# Redesigning a Minibinder Against Inosine-5'-Monophosphate Dehydrogenase

The chosen site on inosine-5'-monophosphate dehydrogenase from Pseudomonadota poses a mixed chemical problem. Greasy helical surface, best covered by nonpolar side chains, lies beside a cluster of arginines that calls for acids or hydrogen-bonding groups. A small binder must serve both at once. Everything said here about structure and binding comes from computation; nothing was measured.

Target sequence, which may be one domain of the enzyme: METSLQVLTVQVVLQKKGTQVHSIPQEASILEAVDKMCSLKVGALLVVQANKPVGIISERDLMNRVVLNRKDPASLRVAEVMSSNLFTITPEEKLSAAMSLMTEKRIRHLPVVDGSGNLKGMVSIGDLVRTITSAQEEFINMLEDYITGKHMA

Starting minibinder, 88 residues: VHDDESDDVNIILRILLRLIKYLRDFLLIYFEYDDDDNFDPFDFDGGGGYGNDDYFDPDDDFDFYLQILAILVYVFLVELLEFLVRRR

Predicted starting complex, target first:
């Protein structure tokens, strides 16, 4: 019997959570990246160029590649600091593929792109959990009623 | 239907249902904090694993794989419950 991970798609996750992604252009300064992280209260930003994801910049990148190396954040660009080894997924792929990729690569977030590489959103492990549990809620309630005899008639 | 067999099966189903609901609530609470943290989850590096090639906290790796396992167990238990109910 197929699991919800094998039936539900990434598109369903985006429909539930929305498509907003906290991003920054790769040409932006590190200081602009820090300002955006602080104002949005996030620890990482997706780096984009021409509506395509090209990397991720994180607080750890800032600590390791800027602060520790005593570089000036105002003169350094996001493209010089970011992690460019990015993994993506399409809306048509199953949650099992998303979970597999996250596990294999030890990542918690996947940018979602279309066939042309244009950004469509971002999904996290938490987004997957919320989508899976929501999709099963009515079914679990029906099984509970059957097991407890609440709606026996 | 045999009442003794039906009562035993219903007890097992009720226990399984309680476990499923407990695990669901745990997963939702855990990932509510993880996603709603002031910053990206700090389980690995704040970047969700990207660019984390110079420092690993073994507790962060263990927590990550435990979370994945919990999700898989949850999905499996729901499918098991469905299978057992449908066989009745």
């Amino acid at each position: 019997m197929e699991t919800s991970l094998q039936v539900l798609t990434v598109q369903v996750v985006l429909q539930k959570k929305g498509t907003q992604v906290h991003s920054i252009p790769q040409e932006a300064s590190i200081l602009e990246a820090v300002d955006k992280m602080c104002s949005l209260k996030v620890g990482a930003l997706l780096v984009v160029q021409a509506n395509k994801p090209v990397g991720i910049i994180s607080e750890r990148d800032l600590m390791n590649r800027v602060v520790l190396n005593r570089k000036d954040p105002a003169s350094l660009r996001v493209a010089e600091v970011m992690s460019s080894n990015l993994f993506t997924i399409t809306p048509e792929e199953k949650l099992s593929a998303a979970m597999s990729l996250m596990t294999e690569k030890r990542i918690r977030h996947l940018p979602v792109v279309d066939g042309s590489g244009n950004l469509k959103g971002m999904v996290s492990i938490g987004d997957l959990v919320r989508t899976i549990t929501s999709a099963q809620e009515e079914f679990i309630n029906m099984l509970e009623d059957y097991i407890t005899g609440k709606h026996m008639a | 239907v045999h009442d003794d067999e039906s009562d035993d099966v219903n007890i097992i189903l009720r226990i399984l249902l309680r476990l499923i609901k407990y695990l669901r609530d745990f997963l939702l609470i855990y990932f509510e904090y993880d996603d709603d943290d002031n910053f990206d989850p700090f389980d690995f590096d704040g970047g969700g694993g990207y660019g984390n090639d110079d420092y690993f906290d073994p507790d962060d790796d263990f927590d990550f794989y435990l979370q994945i396992l919990a999700i898989l167990v949850y999905v499996f238990l729901v499918e098991l419950l469905e299978f057992l109910v449908r066989r009745r």

The nonpolar surface includes the target's V129, F139, I140, L143 and I147; the basic cluster includes its R60, R106, R108 and R130. In the starting model, the binder met them mainly through helix 1, helix 3 and the loop residue Y50. Each candidate below was built on the incumbent, the best design so far.

## 1. Helix 1 and two loops

Candidate 1 carried L27->V + D40->E + D53->L + D54->N, and computed binding went down. The starting design remained the incumbent. In helix 1, V27 settled against the target's V129, which L27 had only grazed. In the loops, D40 had rested on G43, whereas E40 made slight contact with G43 and E59. Position 53 touched nothing steadily before or after, and position 54 traded a faint contact with N64 for one with R108. Bringing a longer acid near acidic E59 may have hurt.

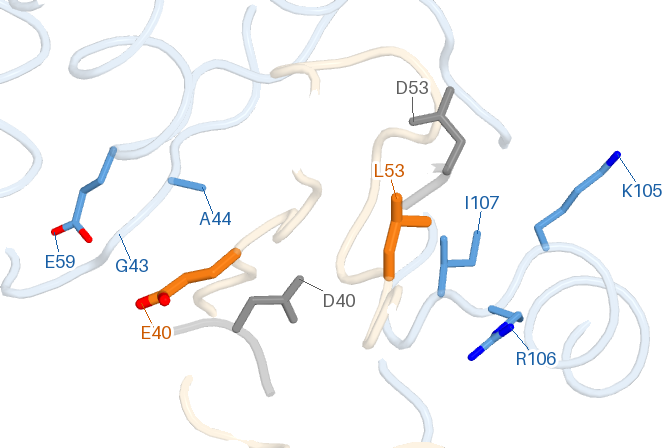
Close-up of D40->E and D53->L, the old binder laid onto the new pose, near target residues G43, E59 and R106; old side chains are gray, new ones orange and target residues blue. Each close-up shows one of several predicted models, with close polar atoms joined by dashes; the text goes by what most predictions agree on, which may be fewer bonds.

## 2. The central loop

With Y50->I + N52->A + Y55->Q, candidate 2 showed no clear change in predicted binding, so the incumbent stayed. Y50 had lain against the target's I56, L86 and I107 and hydrogen-bonded to the backbone of F87 and H109. I50 kept none of this. N52 and Y55 had brushed R60; their replacements made no steady contact. Isoleucine's side chain cannot hydrogen-bond, but the whole pose also shifted, and the contacts do not explain why the ranking held.

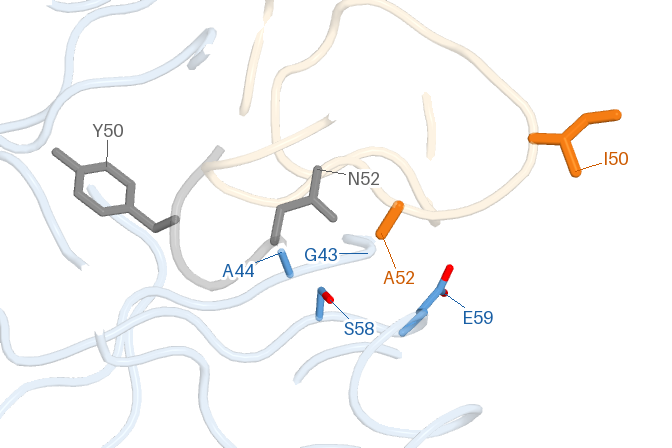
Close-up of Y50->I and N52->A, the old binder laid onto the new pose, near target residues G43, A44, S58 and E59.

## 3. Polar replacements across the interface

Candidate 3 combined F31->V + D40->T + Y50->Q + F64->Q. Computed binding was about level, and the incumbent was kept. On helix 1, V31 still covered G126 and V129, exchanging I125 for R130. T40 lost D40's contact with G43, and Q50 merely brushed H109. On helix 3, F64 had spanned T103, R106, I107, R108 and I125; Q64 kept I125 and hydrogen-bonded to the backbone of M102 and I107. Glutamine's polar amide may have repaid part of the lost nonpolar contact.

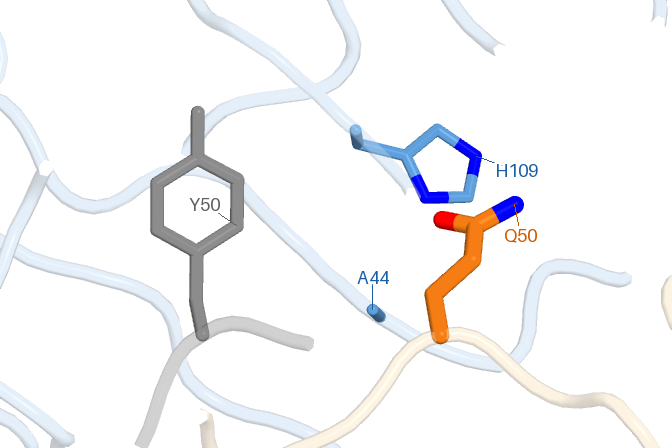
Close-up of Y50->Q, the old binder laid onto the new pose, near target residues A44 and H109.

## 4. One loop and helix 3

Candidate 4 introduced N38->E + L72->Y + L81->A and brought a predicted gain, becoming the new incumbent. E38, in a loop, lost N38's slight contacts with K41 and V42. In helix 3, L72 had scarcely met the target's L5, while Y72 lay against both L5 and M99. A81 exchanged L143 for F139. Tyrosine's larger aromatic side chain plausibly helped at position 72, though the three mutations were never separated.

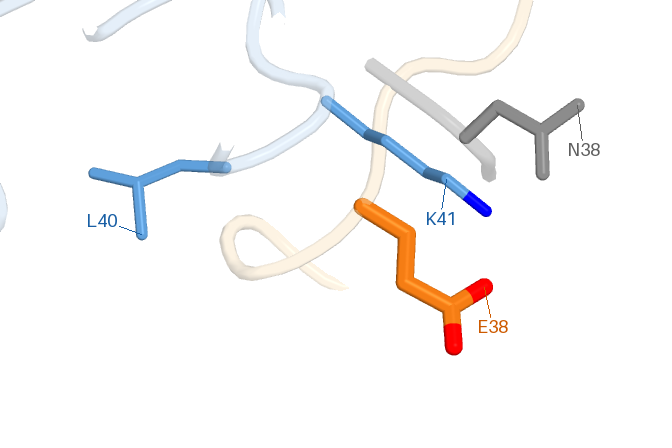
Close-up of N38->E, the old binder laid onto the new pose, near target residues L40 and K41.

## 5. Helix 1 and the loops again

For candidate 5, F31->L + E38->M + Y55->N, the computation found no clear difference; the incumbent stood. L31 kept G126 and V129 but lost I125 and a hydrogen bond from the binder's own backbone to R130. M38, like E38, had no steady partner. Y55 had rested on R60, which N55 just grazed. Position 31 remained nonpolar, which may be why the smaller side chain cost little.

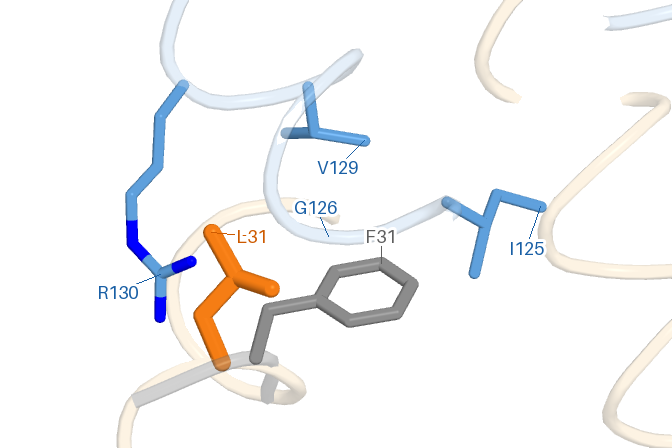
Close-up of F31->L near target residues I125, G126, V129 and R130.

## 6. A proline in helix 1

Candidate 6, with L17->P + F44->W + N52->D, gave a predicted loss, and the incumbent was retained. P17 still touched L143, E144 and I147, just as L17 had. W44 added only a glancing contact with R60, while D52 gave up N52's firmer hold on R60 for slight contacts with R65 and S83. Since the contacts at 17 survived, a likelier problem is that proline fits poorly within a helix.

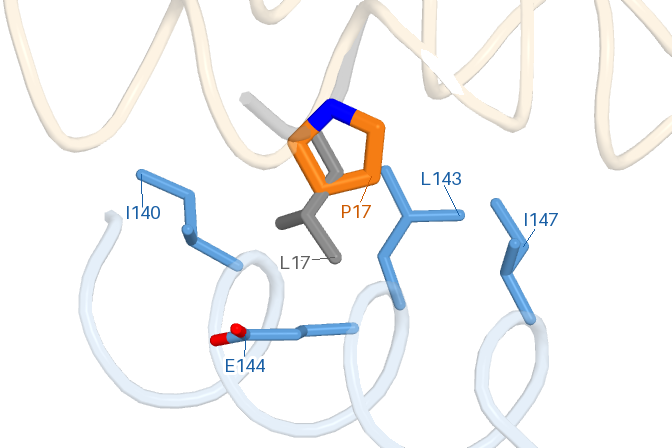
Close-up of L17->P near target residues I140, L143, E144 and I147.

## 7. Charge and size on helix 3

Candidate 7 joined F44->Q + D63->H + V78->L + E82->K; predicted binding hardly moved, and the incumbent remained. Positions 44 and 63 had no steady target contact in either version. L78 kept V78's contacts with Q136 and F139 and added I140. K82 stayed against F139 and gained a hydrogen bond to Q136. Lysine pairs a long nonpolar stretch with a polar end, which may explain why this charge reversal was tolerated.

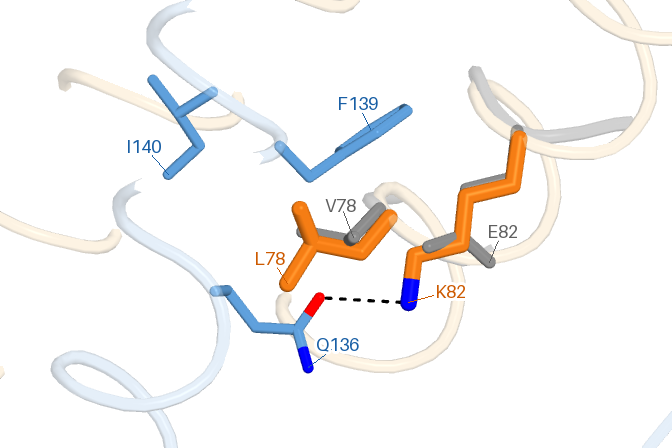
Close-up of V78->L and E82->K near target residues Q136, F139 and I140.

## 8. Trimming nonpolar side chains

Candidate 8 tested L27->A + L28->M + E82->A, and computed binding fell, leaving the incumbent in place. A27 grazed V129 much as L27 had, and A82 still lay on F139. The clearest loss was in helix 1, where L28 had covered R130 and T133 but M28 made only light contact with V129 and T133. That weaker contact may have contributed, but the bundle leaves the cause open.

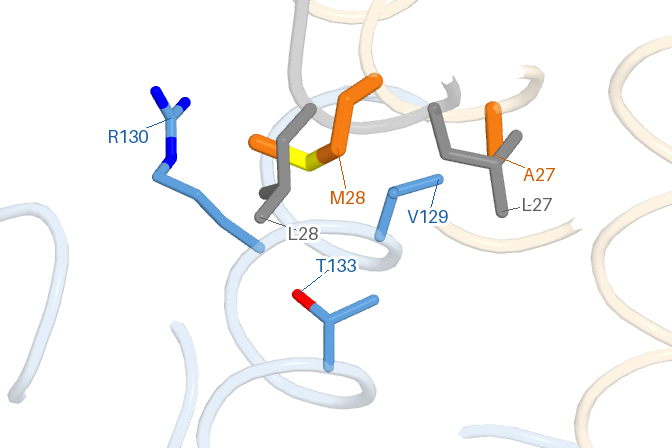
Close-up of L28->M and L27->A near target residues V129, R130 and T133.

## 9. Four changes of shape

L13->V + F31->Y + F39->Y + E82->V made up candidate 9, which came out about even by computation and did not displace the incumbent. V13 lost L143 but kept Y146 and I147. Y31 held I125, G126 and V129 without the backbone hydrogen bond to R130. Y39 left G43 and E59 for faint contacts with K41 and V42, while V82 kept F139 and added M142. Nonpolar contacts lost and gained may roughly have balanced.

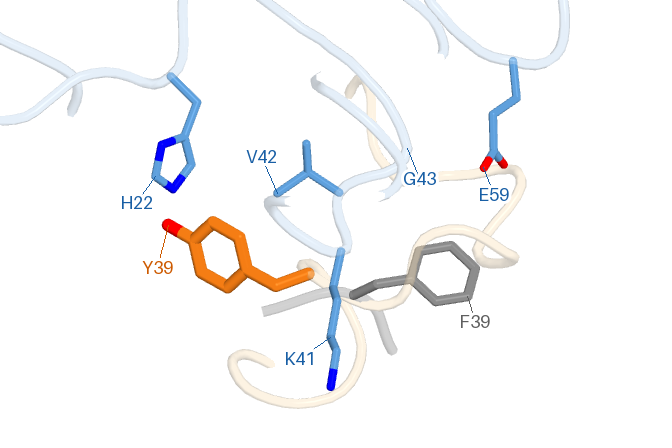
Close-up of F39->Y near target residues K41, V42, G43 and E59.

## 10. Both outer helices and helix 2

Candidate 10 brought together F31->V + D34->Y + F44->I + V85->F. Predicted binding improved, and this design became the incumbent. At the far end of helix 3, V85 had only brushed L143; F85 covered F139, M142, L143 and Y146. V31 kept G126 and V129 but gave up I125 and the backbone hydrogen bond to R130. Y34 and I44 made no steady contact. The large aromatic ring at 85 is a plausible source of the gain, although nothing isolated it.

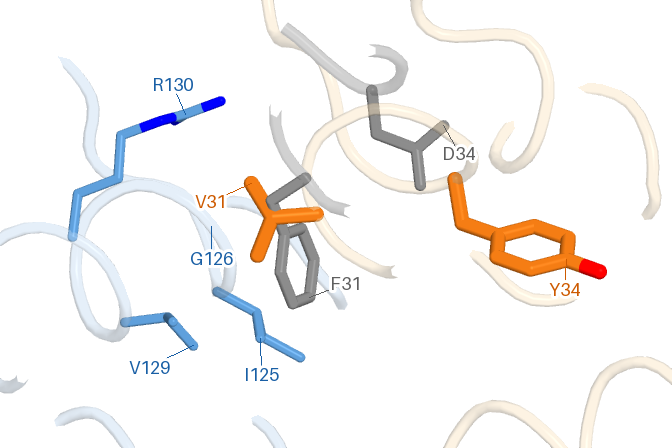
Close-up of F31->V and D34->Y near target residues I125, G126, V129 and R130.

## 11. A new acid in helix 1

In candidate 11, N10->D + D45->L + Y50->Q left computed binding essentially unchanged, so the incumbent held. D10 preserved N10's hydrogen bond to Y146 and added a salt bridge with K150. L45 lost a slight contact with R60. Q50 forfeited most of Y50's contacts, including its hydrogen bonds to the backbone of F87 and H109, and only grazed S83 and I107. The new charge pair may have offset some of that loss.

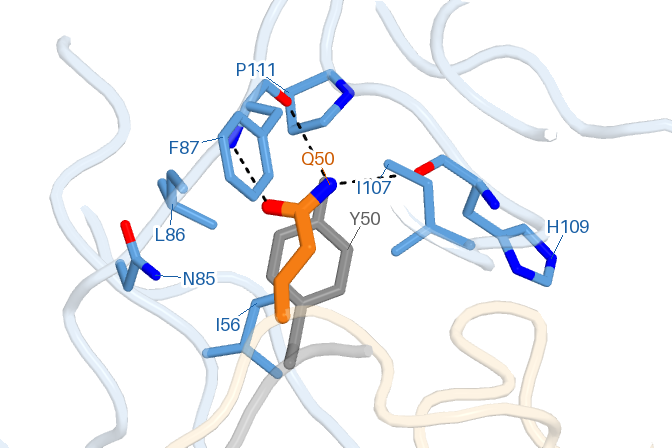
Close-up of Y50->Q near target residues I56, L86, F87, I107 and H109.

## 12. Four contacting positions

Candidate 12 carried R24->W + D60->V + Y74->G + F85->L and suffered a large predicted loss; the incumbent was unchanged. W24 gained I132 and Q136 beside T133. In helix 3, however, V60 lost D60's salt bridge with R108, and G74 gave up Y74's contacts with I132 and T133. L85 kept Y146 and gained I147 but lost F139, M142 and L143. Uncharged valine cannot pair with arginine, which probably contributed, though the shares cannot be divided.

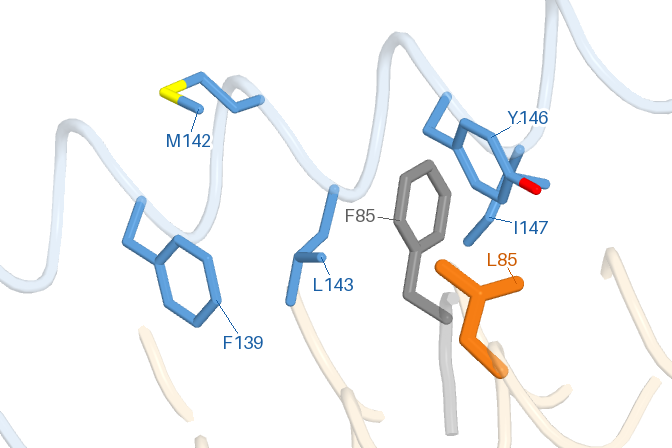
Close-up of F85->L near target residues F139, M142, L143, Y146 and I147.

## 13. Helix 1 bulk and a missing hydroxyl

Computed binding dropped sharply for candidate 13, which held I20->W + V31->I + Y65->F, and the incumbent stayed. W20 kept I140 and gained contact with Q136, including a hydrogen bond. I31 matched V31's contacts with G126 and V129. F65 lost Y65's hydrogen bond to R106, as expected for a side chain without a hydroxyl. The pose also moved, so that missing bond is only a partial explanation.

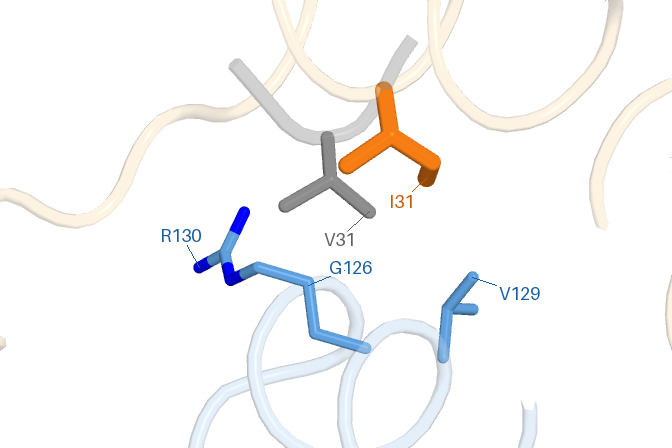
Close-up of V31->I near target residues G126, V129 and R130.

## 14. Lysines and another aromatic

Candidate 14 contained I44->K + D53->E + E82->K + F85->Y, with no clear predicted change; the incumbent was kept. K44 found no steady partner, and E53 lost D53's hydrogen bond to N64. K82 again held F139 and hydrogen-bonded to Q136. Y85 retained F139, M142 and Y146 but not L143. Keeping an aromatic ring at 85 may have preserved most of what phenylalanine supplied.

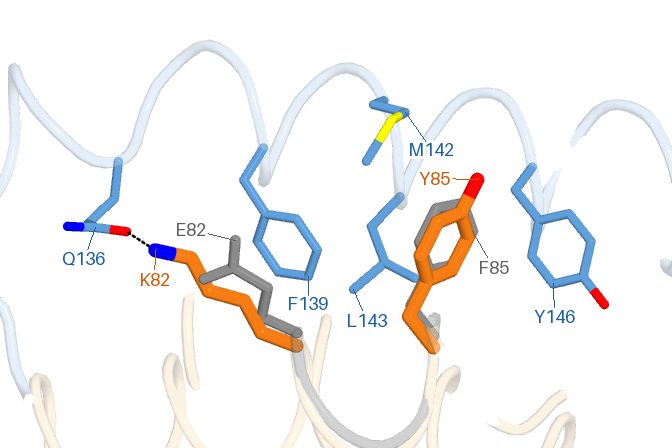
Close-up of F85->Y and E82->K near target residues Q136, F139, M142, L143 and Y146.

## 15. Nonpolar swaps in helix 3

Candidate 15 paired N10->D with I68->M + I71->L, and computed binding stayed about the same, so the incumbent was not replaced. D10 again kept Y146 and formed a salt bridge with K150. M68 added I125 to I68's contact with M99, while L71 held M99 and V129 and added I132. These side chains are all nonpolar and similar in size, which fits the small effect.

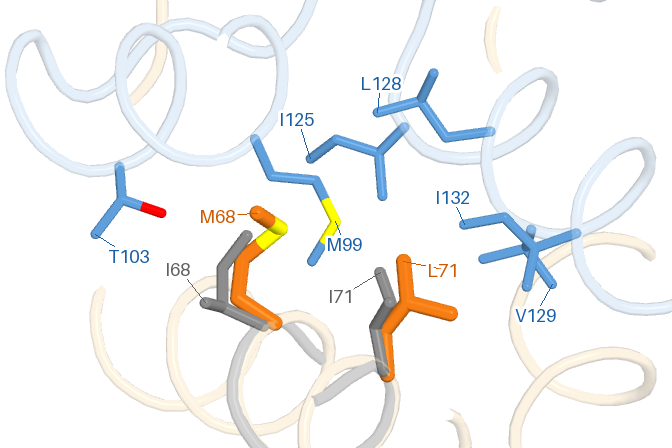
Close-up of I71->L and I68->M near target residues M99, I125, V129 and I132.

## The overall best design

Candidate 10 finished as the best design by prediction. It joined N38->E + L72->Y + L81->A to F31->V + D34->Y + F44->I + V85->F.

Best design: VHDDESDDVNIILRILLRLIKYLRDFLLIYVEYYDDDEFDPFDIDGGGGYGNDDYFDPDDDFDFYLQILAIYVYVFLVELAEFLFRRR

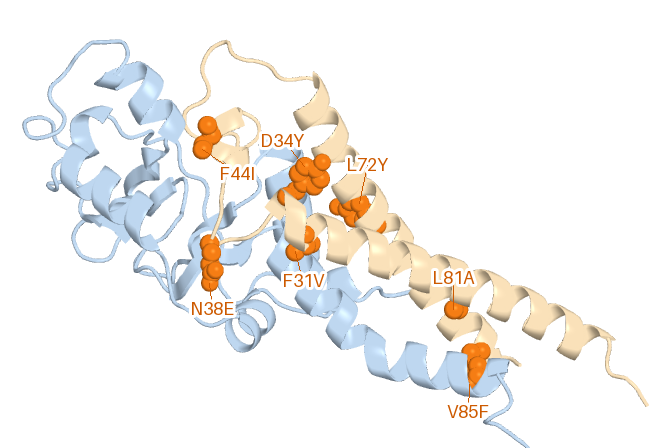
The whole complex, with the target pale blue, the binder pale orange, and the side chains that differ from the start shown as orange spheres.

## What this target wants from a binder

The predictions favored a nonpolar face along helices 1 and 3. Position 31 accepted several nonpolar or aromatic side chains, and 68 and 71 tolerated similar-sized nonpolar swaps. At 85, phenylalanine arrived with a gain and tyrosine held level, while leucine appeared in a poor bundle; an aromatic ring is the safer choice. Tyrosine at 72 also looked favorable, but was tested only in company.

For the arginines, the models favored keeping D60 opposite R108 and Y65 beside R106, since both losses accompanied sharp declines. K21 suited the target's acidic E144, and an acid at 10 could reach K150 without a clear net benefit. Position 82 accepted lysine as well as glutamate.

Proline at 17 is best avoided, as is trimming 27 or 28 without separate tests. Y50 made many contacts, yet three bundles replacing it ranked about level, so contact count alone did not show importance. Because mutations came together throughout, these remain predicted preferences, not proven rules.